Q: The lone histidine of the colicin D immunity protein domain-containing protein from Aneurinibacillus sits in a loop of the site that this minibinder faces.

Target: MNEEMKKLIQKYLNNEIDIESFSYDFPSLVYDWKHDDVPEEIVDAVGDISEACCNYEPNDDIRAEDEMYLNEKQVRKITEEKYNLILNLGKK

Starting binder: NELKEVVEELVEEAKGMSHKELRAFVREYMRDELEEVEELLEKYLEAKEAGDEDAKKLRKQFRFASWGFNFLVKILLRMIRAALAAEEAAAQ

Predicted structure:
Amino acid sequence: MNEEMKKLIQKYLNNEIDIESFSYDFPSLVYDWKHDDVPEEIVDAVGDISEACCNYEPNDDIRAEDEMYLNEKQVRKITEEKYNLILNLGKK
Amino acid sequence: NELKEVVEELVEEAKGMSHKELRAFVREYMRDELEEVEELLEKYLEAKEAGDEDAKKLRKQFRFASWGFNFLVKILLRMIRAALAAEEAAAQ
């Protein structure tokens, strides 16, 4: 995970940007991300955050149409869990 | 070449569609991109079953193609819905 991605996650978790902005900006960074030298577990964790962002749907009626859609609480939880996983993989 | 131009082309046809219909409409518009993702999935599964050393590389390629496709669908759906909502509000 590069520094730009890390800063964006930190801004979101610190409430400096909202879910709407984060749910578009983070997948955009992942779309262009060069990850050839990145450990697979980190790539997967970053991808899981991006996938959660892509599945974010704030409209309750639309979200009820498909179990794949997530509300903000679900996206935030996944982002926190996967970010902590990434940080722990970097320790040692 | 901007997504705004694509949205302008699709909005008139999208009028009156339910969410499920609209999602299917966008996915059909992006049929060639979806087929590429499905081909990568097939290649990955074949390599994984055979124990091919390329399986890890194919998995990464598939996951990134899938994330890119899902991101573009998310963008188009949101932009089309916003355009439809704006037209409806202006008509009142």

How are variants judged?

A: Each is compared with the best design so far. All structures and shifts in binding are computed, not measured. Substitutions are always in the binder, on helix 3 unless noted.

Q: What about F71Q with R81K? F71 rests against target Y24, P27, S28 and C54, and R81 forms a salt bridge with target E57.

A: The pair ranks worse. Q71 touches P27 and hydrogen-bonds to the Y24 backbone, K81 has no stable partner, and binder K74 loses packing. Reduced nonpolar contact may be the cost, though neither substitution is isolated.

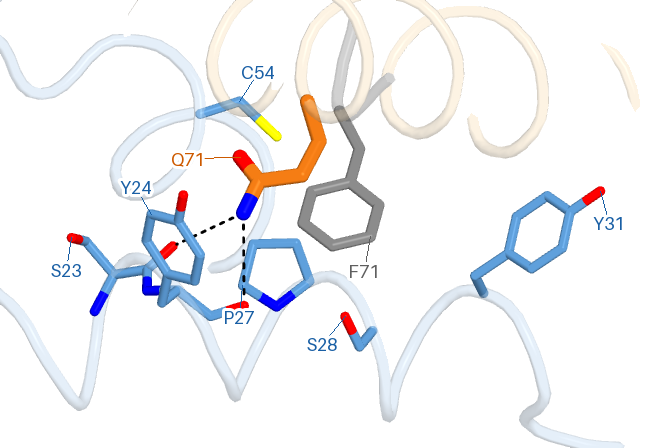
F71Q, with the old side chain gray, the new one orange, and target residues including Y24, P27 and C54 blue. Dashes in these pictures mark polar contacts in a single prediction; the description keeps to bonds found in a majority of the models.

Q: And K74H? K74 lies against target Y24 and C54 and hydrogen-bonds to the backbone of C53 and Y56.

A: It is predicted to be harmless but is not kept. H74 touches C54 and bonds to its backbone, perhaps compensating for the lost bonds.

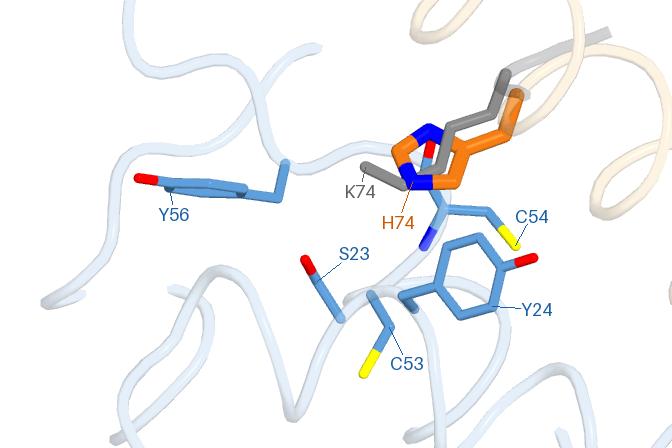
K74H near target Y24, C53, C54 and Y56.

Q: What of W67K with R78W? W67 covers target G47, while R78 pairs with target E20 and both touches and hydrogen-bonds to Y24.

A: This variant scores far below the start. It cannot be placed reliably on the target, so contacts offer no explanation. One possibility is that lysine cannot cover the space over a glycine as a broad ring can.

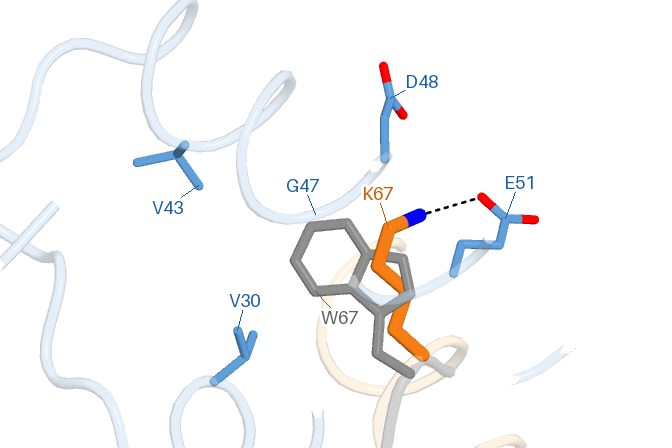
W67K near target V43, G47 and E51.

Q: Does F71Y matter, given that ring's contacts with target Y24, P27, S28 and C54?

A: It comes out about level, and the start stays. Y71 meets target P27, S28 and Y31 and hydrogen-bonds to S28. Either aromatic ring seems to suit this patch.

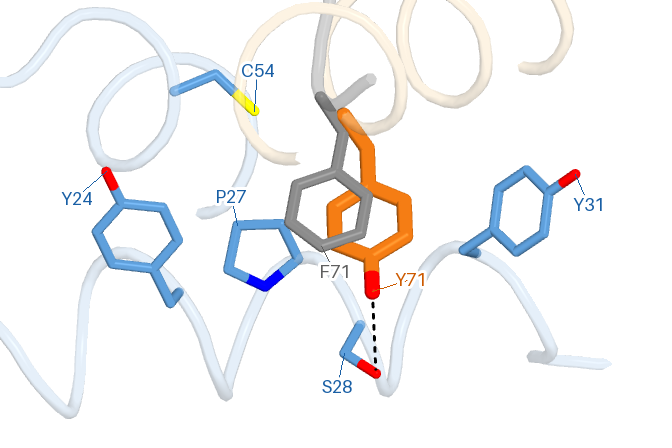
F71Y beside target P27, S28 and Y31.

Q: How about K60R with R81K? K60 leans on target H35, and R81 pairs with target E57.

A: The pair comes out ahead in the prediction and becomes the best design so far. R60 hydrogen-bonds to target H35 and the backbone of H35 and V38, touches H35 and V43, and forms a salt bridge with E40. K81 loses E57. Arginine's several hydrogen-bond donors plausibly suit this loop, but K60R is not assessed alone.

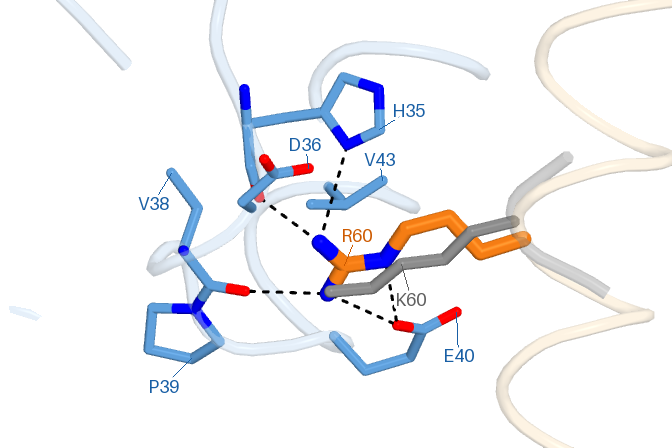
K60R among target H35, V38, E40 and V43.

Q: What happens with R59D and R60Y? R59 pairs with target E40 and D44, and R60 holds the contacts just described.

A: The variant ranks far worse, and its modelled position is unreliable. Removing two positive charges and adding a negative one beside acidic residues is a likely cause.

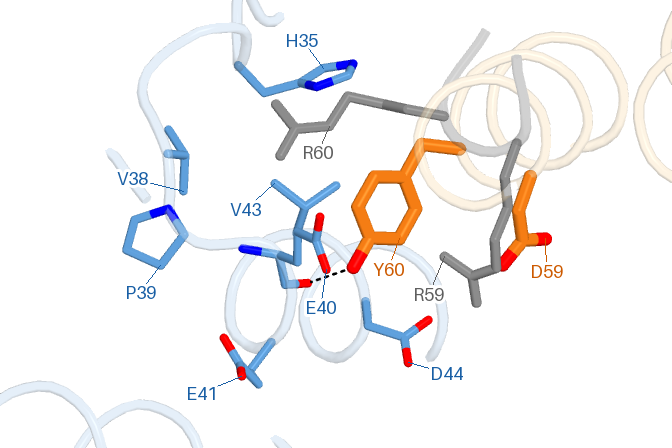
R60Y and R59D near target H35, E40 and D44.

Q: And R23T with R59Q? R23, on helix 2, touches target M68, while R59 bridges to target E40 and D44.

A: These fall far behind in the prediction. Neither new residue keeps a stable contact. Neutral glutamine cannot form those salt bridges, although the loss at M68 may also contribute.

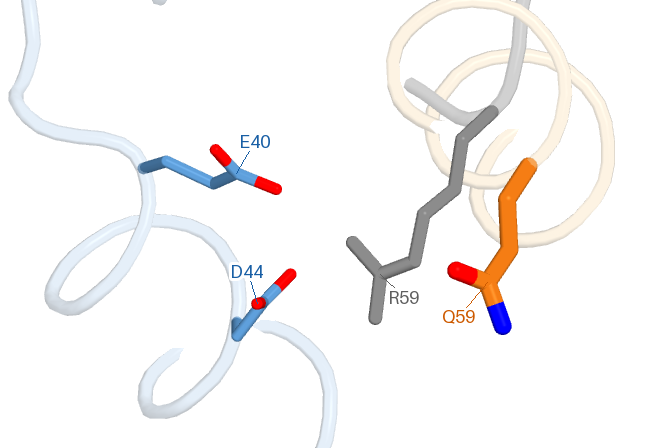
R59Q opposite target E40 and D44.

Q: What does I75L do, where isoleucine meets target Y24?

A: The ranking hardly moves, so I75 stays. Leucine also rests on Y24, suggesting that the branching matters little.

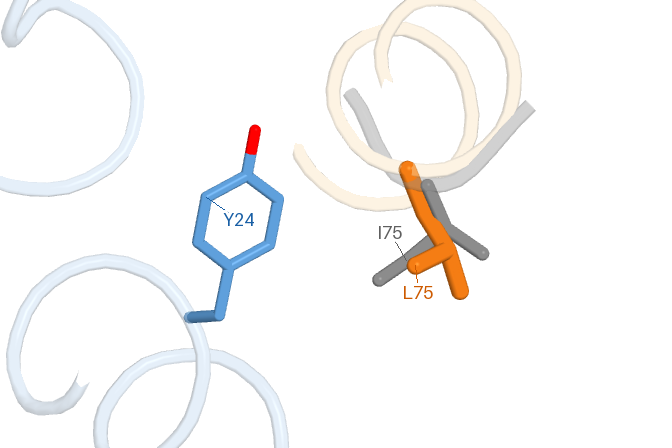
I75L beside target Y24.

Q: How do R23M and F71Y fare together? R23 touches target M68, and F71 now meets target P27, S28, Y31 and C54.

A: They are predicted to be harmless, and neither is retained. M23 only grazes target Y69, while Y71 gives up C54 and hydrogen-bonds to S28. The M68 contact appears dispensable.

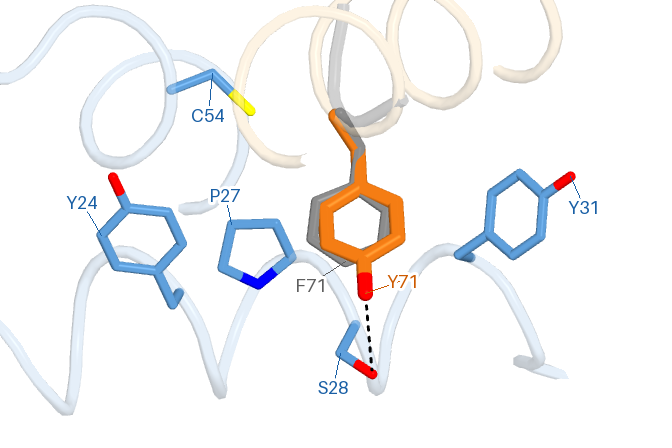
F71Y near target P27, S28, Y31 and C54.

Q: What about R60F with R78E? R60 engages target H35, V38, E40 and V43, and R78 now just lies against target Y24.

A: This scores far below the best design so far. F60 touches target E40, V43 and D44 without polar bonds, E78 scarcely reaches Y24, and binder R59 loses its bridge to E40. Making the binder more negative probably suits this acidic target poorly.

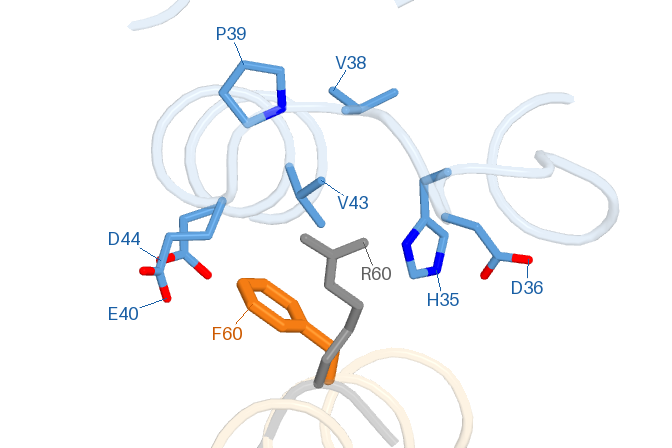
R60F near target H35, E40, V43 and D44.

Q: And F64M? F64 sits against target W33, H35 and V43.

A: It is predicted to be helpful and is carried forward. M64 keeps only H35, while binder L72 gains contact with target Y31. A flexible side chain may let the helix settle differently, though the contacts do not clearly explain the gain.

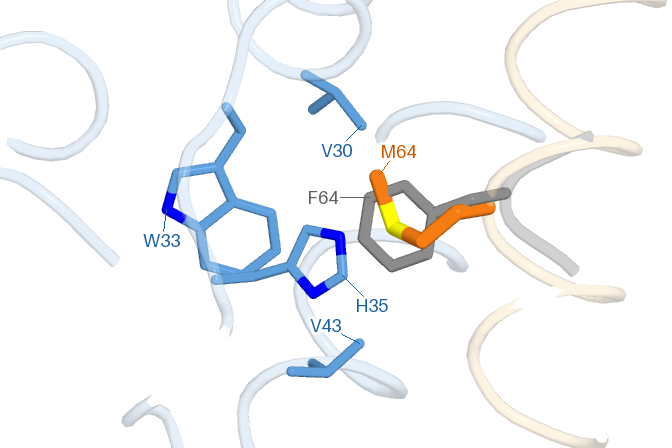
F64M near target W33, H35 and V43.

Q: What of R63K with M64L? R63 forms salt bridges with target D44 and D48, and M64 touches target H35.

A: The pair ranks worse. K63 loses both bridges, while L64 still meets H35. Either the lost bridges or leucine's branched shape could be responsible.

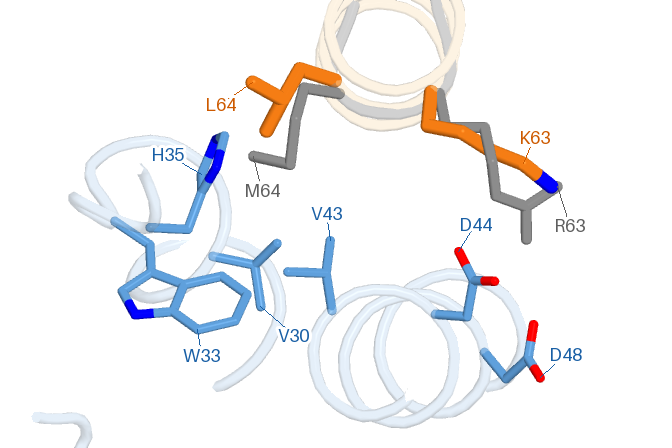
M64L and R63K near target H35, D44 and D48.

Q: How about G68H with N70L? G68 only brushes target Y31, as N70 does target C54.

A: They come out behind in the prediction. H68 touches Y31 and bonds to its backbone, and L70 rests on C54. However, binder H19 loses its bond to target Y69, and binder M64 leaves H35. The added bulk may shift the binder.

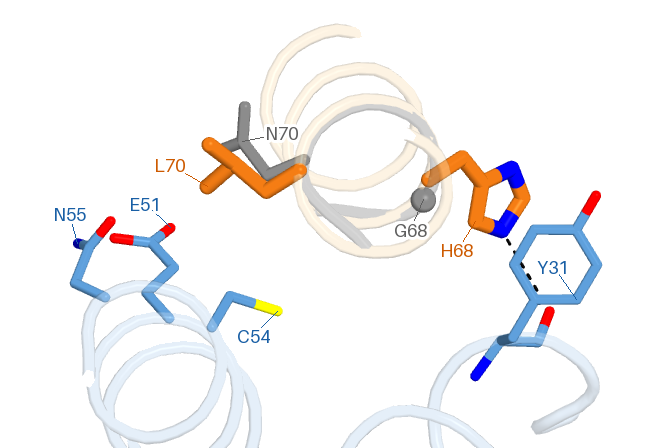
N70L and G68H near target Y31 and C54.

Q: And V11A with R63K? V11, on helix 1, has no lasting target contact, and R63 pairs with target D44 and D48.

A: This variant scores above the best design so far, and both substitutions are kept. Neither new residue holds the target steadily, so contacts do not explain the gain. It does suggest that those bridges are dispensable and that M64L may be the liability in the earlier pair.

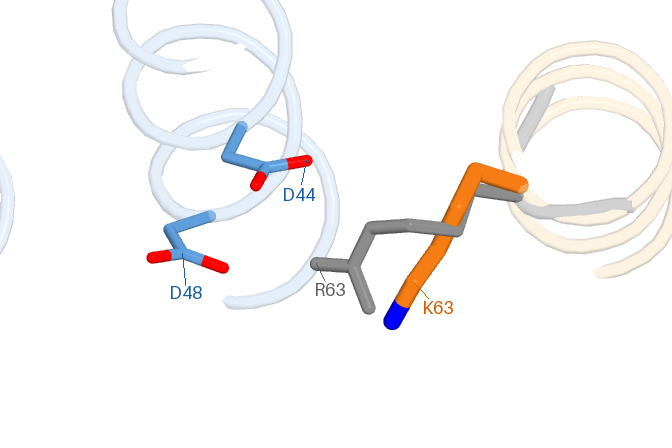
R63K opposite target D44 and D48.

Q: What happens with W67L and I75D? W67 covers target V43 and G47, and I75 meets target Y24.

A: Together they are predicted to be harmful. L67 touches target G47 and E51 but leaves V43, and D75 only grazes Y24. Leucine may be too small to replace the ring, though its effect is not isolated.

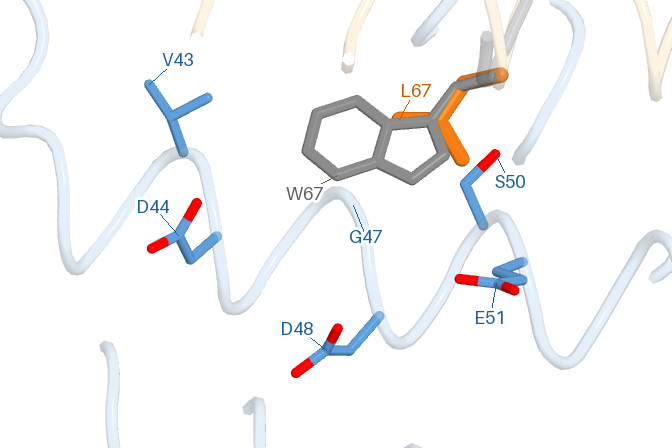
W67L near target V43, G47 and E51.

Q: What about I75D with R78L, where both original residues lie against target Y24?

A: The prediction is about even, so neither is adopted. Both new residues touch Y24, and D75 hydrogen-bonds to it. Aspartate is tolerated here, which points tentatively to W67L as the cause of the previous loss.

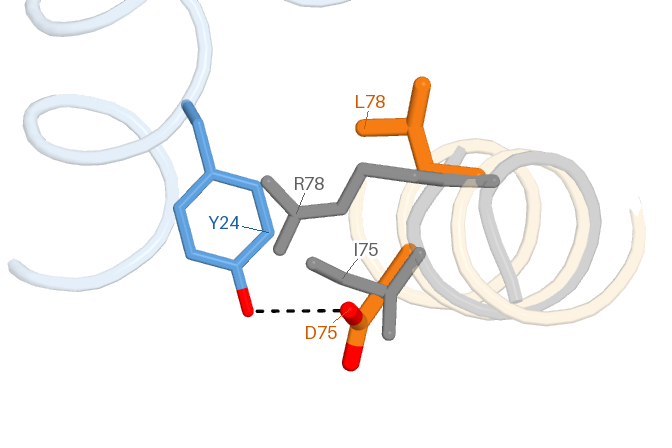
I75D and R78L beside target Y24.

Q: And E28D with E46K? Both lie on helix 2 without stable target contacts.

A: They rank about the same and are left out. Neither gains a partner, which probably explains the lack of effect.

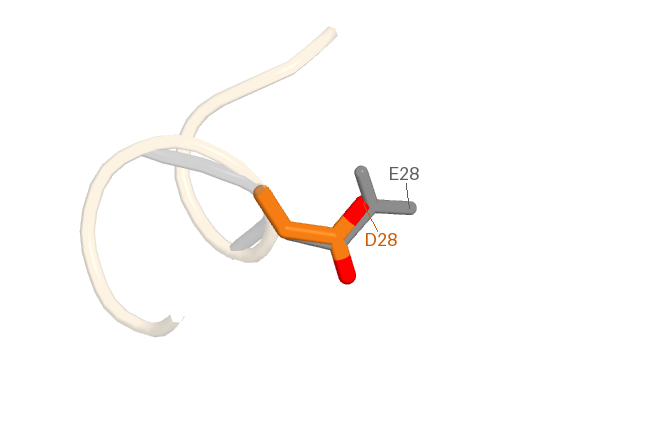
E28D, with no target residue close enough to show.

Q: Where does that leave the design?

A: The overall best carries V11A, K60R, R63K, F64M and R81K. It ranks far better than the start, with a confidently predicted interface.

Final binder: NELKEVVEELAEEAKGMSHKELRAFVREYMRDELEEVEELLEKYLEAKEAGDEDAKKLRRQFKMASWGFNFLVKILLRMIKAALAAEEAAAQ

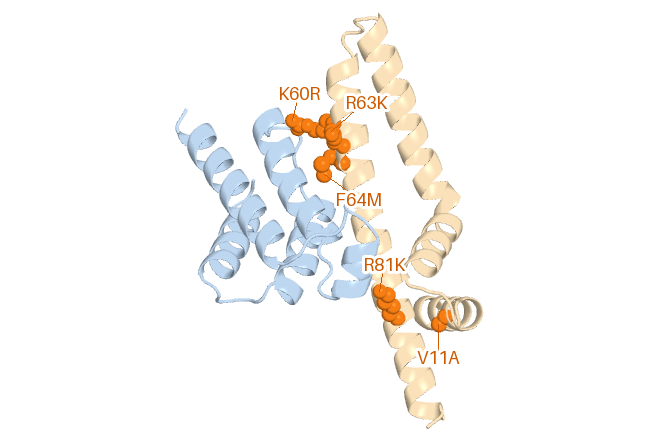
The final complex, with the target pale blue, the binder pale orange, and side chains that differ from the start as orange spheres.

Q: What does this target want from a binder?

A: The predictions favor an interface carried by helix 3, with arginines at binder positions 59 and 60 facing target E40, D44 and the H35 loop. They favor methionine at 64 against H35, tryptophan at 67 over target V43 and G47, and phenylalanine or tyrosine at 71 against target P27, S28 and Y31. Several of these preferences rest on paired substitutions.

Binder positions 74, 75 and 78, around target Y24 and C54, tolerate some variety, and the salt bridges from 63 and 81 appear optional. The predictions argue against removing positive charge at 59 or 60, replacing the rings at 67 or 71 with nonaromatic side chains, or combining histidine at 68 with leucine at 70.